# A minibinder along the strand of a Nocardiopsis histidine kinase-like protein

The starting design was a 68-residue minibinder whose third strand paired with an exposed strand of its target, a histidine kinase-like protein from an unclassified Nocardiopsis. Structures were modelled, and every statement about binding came from a predicted score for the interface, not from an experiment.

Target sequence: MPLPPLPLPRFVRSNQPNVLAVEYGADSRLAAQARRWVWTASRLHRLQAEPLVWIANELFANSLRHTRSGLLGGKTRLTLTHLPNHLRIAATDEGPLPDSVPGEPYLSAETEAAPLGLGLTLVSALATAWGWHGDQHGHTVWAEVARPKPGKPIIQFMPAVTRHAATARLEAVAGER

Starting design: MSLEEIIAKVFEEFGVKVPKSEPIRNILVFDVEVEKGPPMIVLLLPTKDEEKDVKYLKEALREFLARR

Modelled complex:
């Protein structure tokens, strides 16, 4: 049996020109599209976008793994907000699975993963600030990175676990046009 | 001295070991060991002004180490 077709993204129109959003269905194969969307929506150089790209990847993966957004027919909304000194990426999900701790993101303080499990550990390392709000019907987990200043070098501190994926993307760009 | 070598010496001045570095296109990649916390890499896209690159690296490094 062939795999089902990928759900199509739904680009969300906004009255606010500094806010861009897209909805993705419940399919982990969409992570690459989400990463590409975040980079494009950020209007940053590829290297400058790396923290946002990795944050978005982890927020999307968390949504699929730990919330109703990962169930058949579930949706995750990614929102990128351009602020004067920061870029903010957020993921809005459909709320925790029934056996989860209500009212918190799916990495509760009581688990072995703590509130900063592997995915949120990466978010905490890359973001200048992050947080969440919501309830049993849906959470928004958000993170901010500082906007780069023109004329300054780009300097990104990344966890070493990201080395292979980050360098592969840099090499792939060199090999393409 | 290349910019890669100059930057490695800046890390050394801050007590940060760099067991490996390499250029990928115009981006410098440094593997960085810190006393506390997970191992890191530093990705640096320089400007055309080496003195500015070093100045801002020192600022960023100072802030990075203060948070650990």
């Amino acid at each position: 049996m062939p795999l089902p077709p990928l759900p199509l993204p739904r680009f969300v129109r906004s009255n606010q020109p500094n806010v861009l959003a897209v909805e993705y269905g419940a399919d982990s194969r969409l992570a690459a599209q989400a990463r590409r969307w975040v980079w494009t929506a950020s209007r940053l150089h590829r290297l400058q976008a790396e923290p946002l790209v990795w944050i978005a990847n982890e927020l999307f993966a968390n949504s699929l793994r730990h919330t109703r957004s990962g169930l058949l027919g579930g949706k995750t909304r990614l929102t990128l907000t351009h602020l004067p000194n920061h870029l903010r990426i957020a993921a809005t999900d459909e709320g925790p699975l029934p056996d989860s701790v209500p009212g918190e993101p799916y990495l509760s303080a009581e688990t072995e993963a703590a509130p900063l499990g592997l995915g949120l550990t990466l978010v905490s390392a890359l973001a200048t600030a992050w947080g969440w709000h919501g309830d049993q019907h849906g959470h928004t987990v958000w993170a901010e990175v500082a906007r780069p200043k023109p004329g300054k070098p780009i300097i990104q501190f990344m966890p070493a676990v990201t080395r292979h994926a980050a360098t592969a993307r840099l090499e792939a760009v060199a090999g393409e046009r | 001295m290349s910019l890669e070598e100059i930057i490695a010496k800046v890390f050394e001045e801050f007590g940060v070991k760099v067991p490996k570095s390499e250029p990928i296109r115009n981006i410098l990649v440094f593997d960085v060991e810190v006393e506390k916390g997970p191992p890191m890499i530093v990705l640096l896209l320089p400007t055309k002004d080496e003195e500015k690159d070093v100045k801002y690296l020192k600022e960023a490094l100072r802030e990075f180490l203060a948070r650990r």

The binder's P39, I41, L43 and L45 formed backbone hydrogen bonds with the target's A160, M158, Q156 and I154, respectively. On one side of this pairing, the binder's second helix covered target I155 and F157. On the other, its first two strands lay against the target's helices, with E22 and D31 forming salt bridges to target R163. Each variant was compared with the reference, the best design up to that point.

## Strand 3 and its partner strand

L45→V left computed binding about the same, so the starting design remained the reference. In strand 3, the binder's leucine had touched target H45 and I154. Valine kept the contact and backbone hydrogen bond with I154 but traded H45 for P51. New contacts elsewhere, including a hydrogen bond from binder N26 to target E50, brought no net benefit.

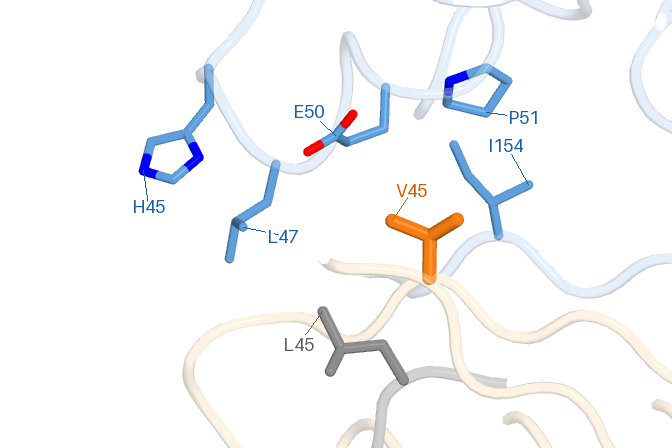
L45→V near target H45, P51 and I154, with the old side chain in gray, the new one in orange and target residues in blue. Here and below, any dashes link polar atoms that lie close in one sampled model; a bond that most other predictions lack is treated as absent in the text.

L45→K was computed to be favorable and became the reference. Lysine kept both interactions with target I154 and gave up H45, while binder A60 lost touch with target I155. No new salt bridge explained the gain. Lysine's long stem can rest against a hydrophobic neighbor while its charged tip stays in water, which may have suited this site.

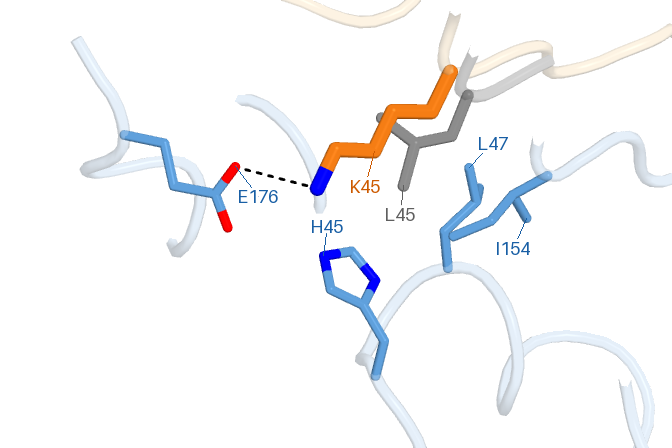
L45→K with target H45, L47, I154 and E176.

With I41→V, computed binding went up, and the mutation was carried forward. Like isoleucine, this strand 3 valine touched target M158 and R163 and hydrogen-bonded to the M158 backbone. Since the partners were unchanged, the inference was a better fit: valine keeps the strand-favoring β-branch with one carbon fewer.

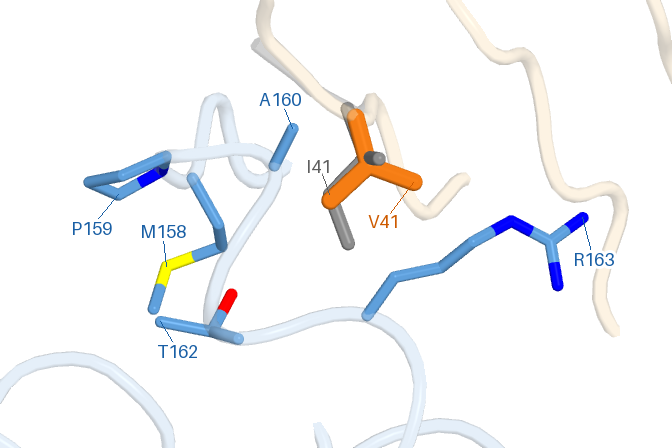
I41→V with target M158, A160 and R163.

## Strands 1 and 2 against the target's helices

I24→L was inferior by the score and was dropped. In strand 1, both isomers lay against target T167, L170 and E171, but the neighboring binder R25 lost its hydrogen bond to the E171 backbone. The altered branching may have nudged this part of the binder.

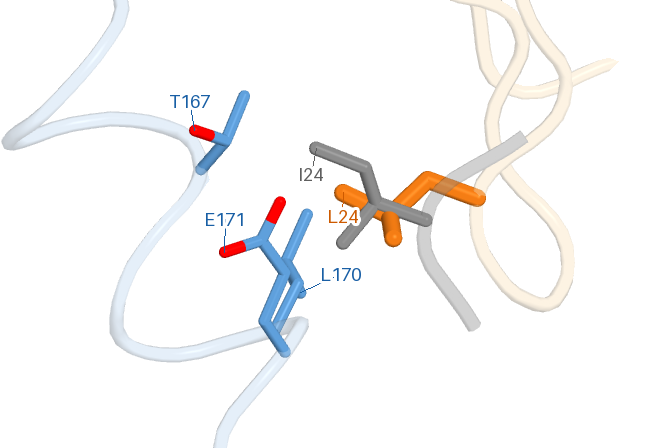
I24→L with target T167, L170 and E171.

The I27→V variant was expected to be a stronger binder and took over as the reference. The shorter strand 2 side chain still reached target L47 and L170, and binder L43 gained contact with target A166. Trimming it possibly let the binder's sheet settle closer to the target's helix.

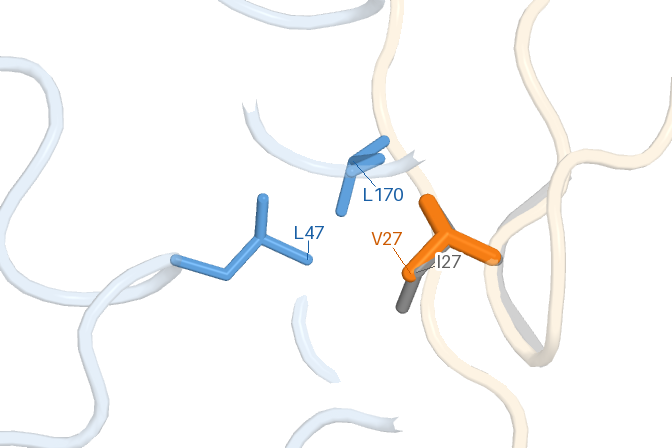
I27→V with target L47 and L170.

## Helix 2 and the binder's sheet

F64→Y made no real difference to computed binding and was not kept. Either ring, projecting from helix 2, met target F157. The added hydroxyl found no partner on the target and seemed merely tolerated.

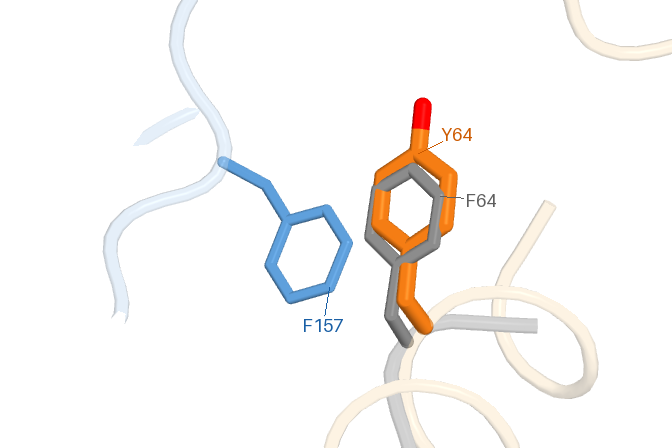
F64→Y beside target F157.

I24→L, tried now on the reference carrying V27, was about level by the score and was not adopted. Leucine again touched target T167, L170 and E171, this time with no loss of the R25 hydrogen bond. Its earlier penalty may have depended on the surrounding residues, though it helped in neither setting.

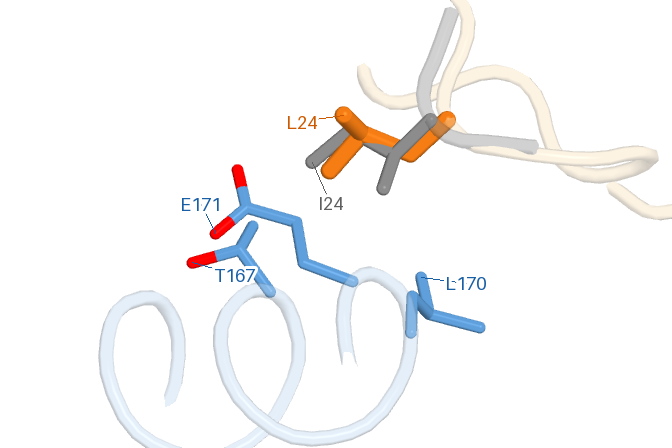
I24→L in the V27 background, with target T167, L170 and E171.

The reversion V41→I was computed to be unfavorable, so valine stayed. Isoleucine added target A160 to its M158 and R163 contacts, and binder K45 gained a hydrogen bond to target H45, but binder L43 lost target A166. The extra carbon may have propped the strand away from the helix, at a cost the new contacts did not repay.

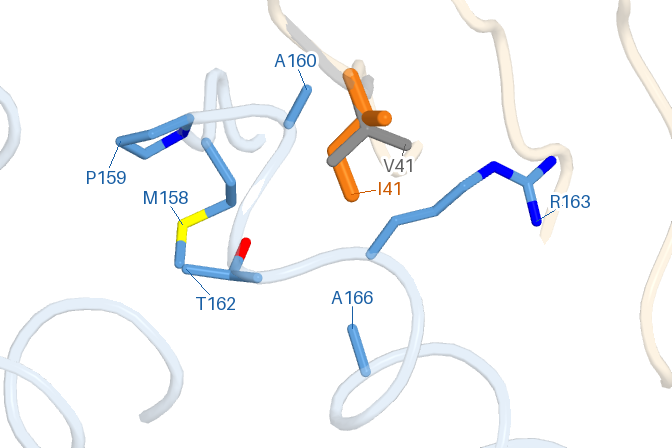
V41→I with target M158, A160, R163 and A166.

L61→F sent computed binding sharply down and was discarded. This helix 2 position still touched target F157, but binder P39 and L43 lost their side-chain contacts with target A160 and A166. Binder K20 also moved away from the like-charged target R163. Such scattered changes suggested that the bulky ring had shifted the binder.

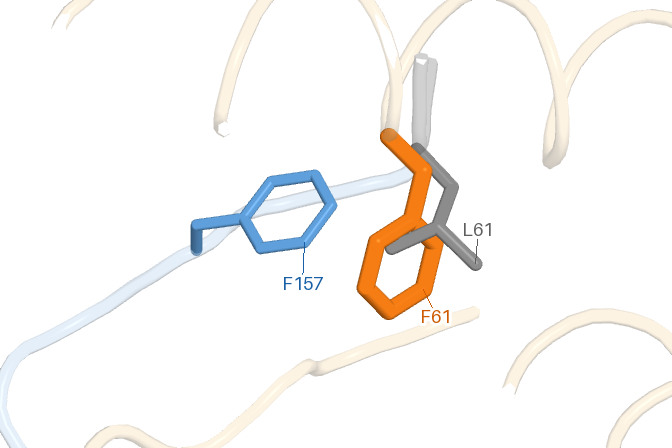
L61→F beside target F157.

## Side chains facing the target's helices

The V41→L variant was expected to be a weaker binder, leaving the reference unchanged. Leucine preserved valine's interactions with target M158 and R163, yet binder L43 again parted from target A166. Both larger side chains had now done this, consistent with limited room at position 41.

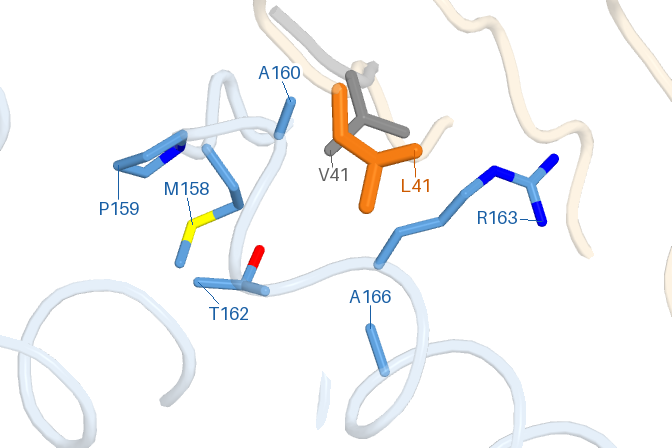
V41→L with target M158, R163 and A166.

I24→N was far inferior by the score and was set aside. Where isoleucine had rested against target T167, L170 and E171, asparagine only grazed the first two. Binder R25 also lost its hydrogen bonds to the backbone of L170 and E171. A small polar amide was probably a poor cover for this largely nonpolar patch.

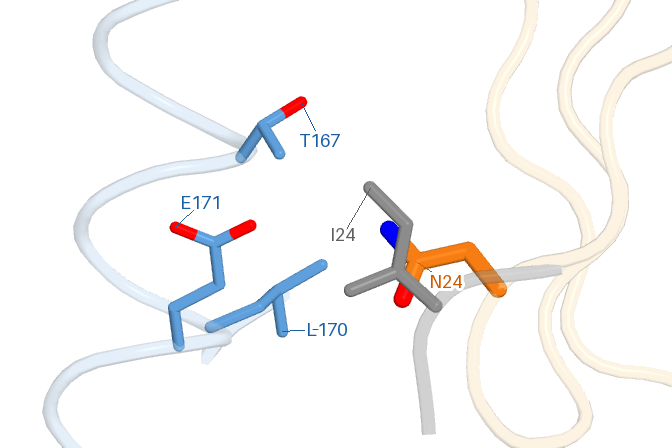
I24→N with target T167, L170 and E171.

Computed binding fell with L43→I, and leucine was retained. The strand 3 backbone still bonded to target Q156, but the side chain no longer reached target L47, E50 or A166. Binder R25 lost its hydrogen bond to target L170, while K45 picked up target L47. Isoleucine branches nearer the backbone and apparently could not fill the space that leucine had.

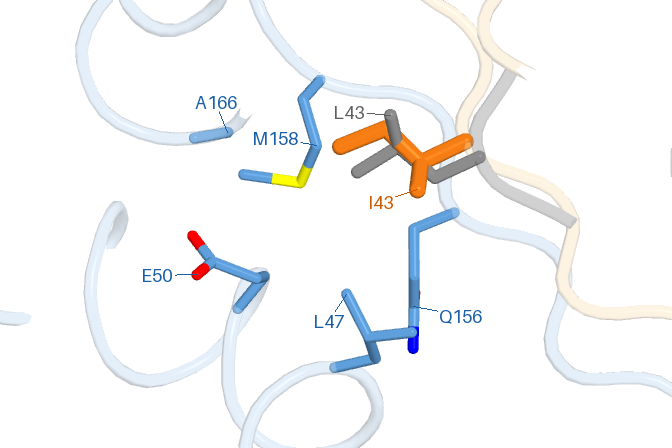
L43→I with target L47, E50, Q156 and A166.

V41→A was computed to be strongly unfavorable and was not kept. Alanine held the backbone hydrogen bond and the contact with target R163, but its side chain fell short of M158. Binder L43 touched M158 and lost A166, and the P39 contact with target A160 and the R25 bond to target E171 also went. Alanine seemed too small where isoleucine and leucine had seemed too large.

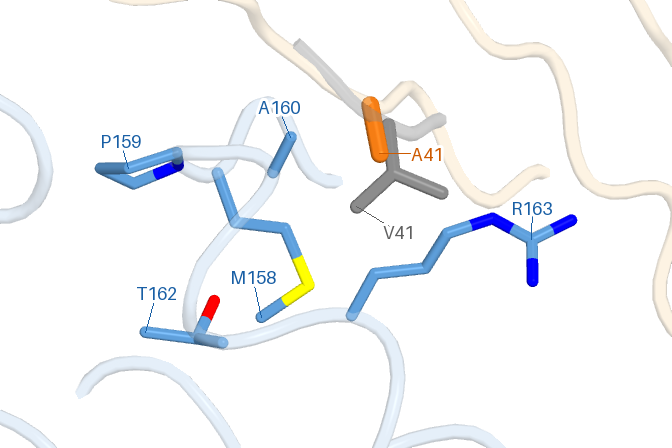
V41→A with target M158, A160 and R163.

## Along the paired strand

L44→N was expected to give a much weaker binder and was rejected. Leucine had lain against target I155, on the side of the pairing covered by helix 2. The variant could not be placed reliably on the target, so its contacts were unknown. A polar group in this hydrophobic cluster may have disturbed the interface, the binder's own fold, or both.

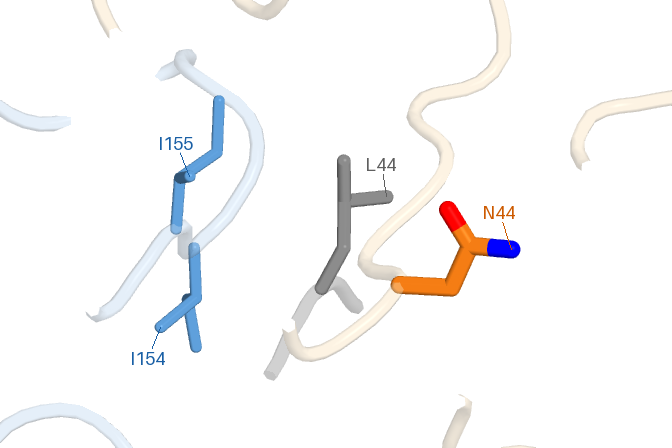
L44→N laid onto the earlier design's pose, with target I154 and I155.

M40→N was superior by the score and became the reference. At the start of strand 3, methionine had spread over target F157, M158 and P159. Asparagine touched only M158 but added a hydrogen bond to its backbone. That well-placed polar interaction plausibly outweighed the lost hydrophobic contact.

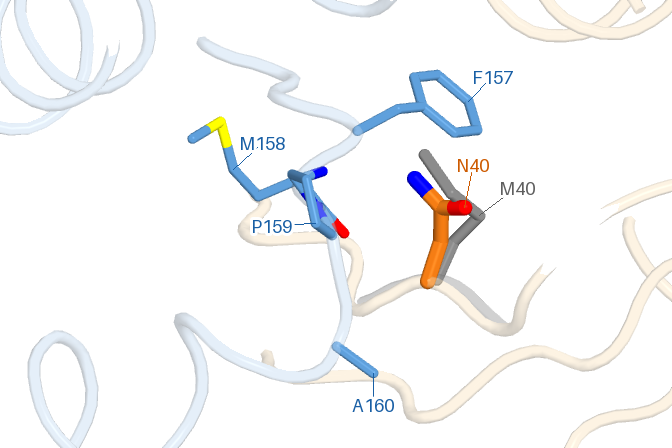
M40→N with target F157, M158 and P159.

Under the reversion K45→L, computed binding dropped steeply, so lysine stayed. Leucine regained target H45 and kept its interactions with I154, but binder L43, T47 and A60 lost contact with target A166, K152 and I155, respectively. This agreed with the earlier preference for lysine, although the local contacts did not explain the size of the drop.

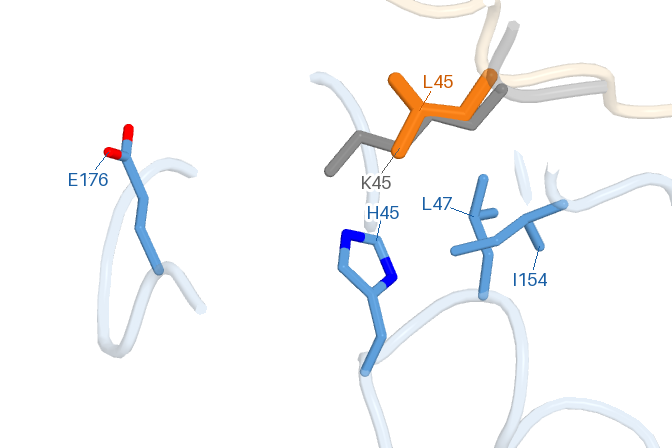
K45→L with target H45, L47, I154 and E176.

## The resulting interface

The best design carried I27→V + M40→N + I41→V + L45→K. It had a confidently modelled interface and was far superior to the start by the score.

Final design: MSLEEIIAKVFEEFGVKVPKSEPIRNVLVFDVEVEKGPPNVVLLKPTKDEEKDVKYLKEALREFLARR

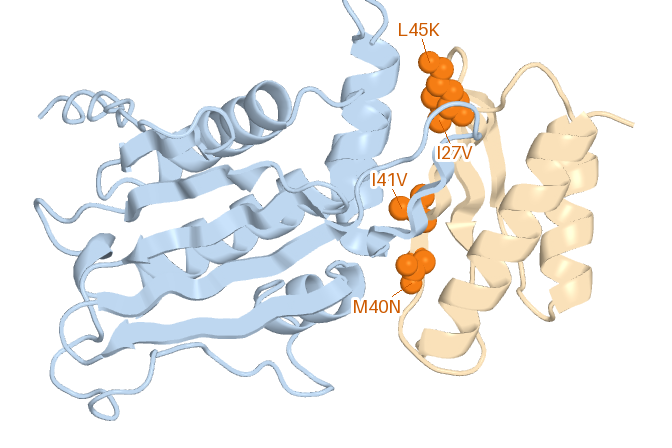
The whole final complex, with the target in pale blue, the binder in pale orange and the side chains that differ from the start as orange spheres.

## What the target wants from a binder

The predictions favored a binder strand paired with target I154 through A160, with closely fitted side chains on both faces. Toward the target's helices, they favored valine at binder 41 against M158 and R163, leucine at 43 reaching L47, E50 and A166, and valine at 27 against L47 and L170. Position 24 needed a hydrophobic side chain over T167 and L170, with isoleucine the safer choice.

On the other face, target I155 and F157 were best covered by leucines at binder 44 and 61, while phenylalanine and tyrosine served about equally at 64. Polar residues were favored at the ends of the paired strand: asparagine at 40, bonding to the target's M158 backbone, and lysine at 45, beside target I154. The salt bridges from binder E22 and D31 to target R163 remained in the final model but were never tested.

The predictions argued against asparagine at 24 or 44, phenylalanine at 61, isoleucine at 43, leucine at 45, and anything tried at 41 that was larger or smaller than valine.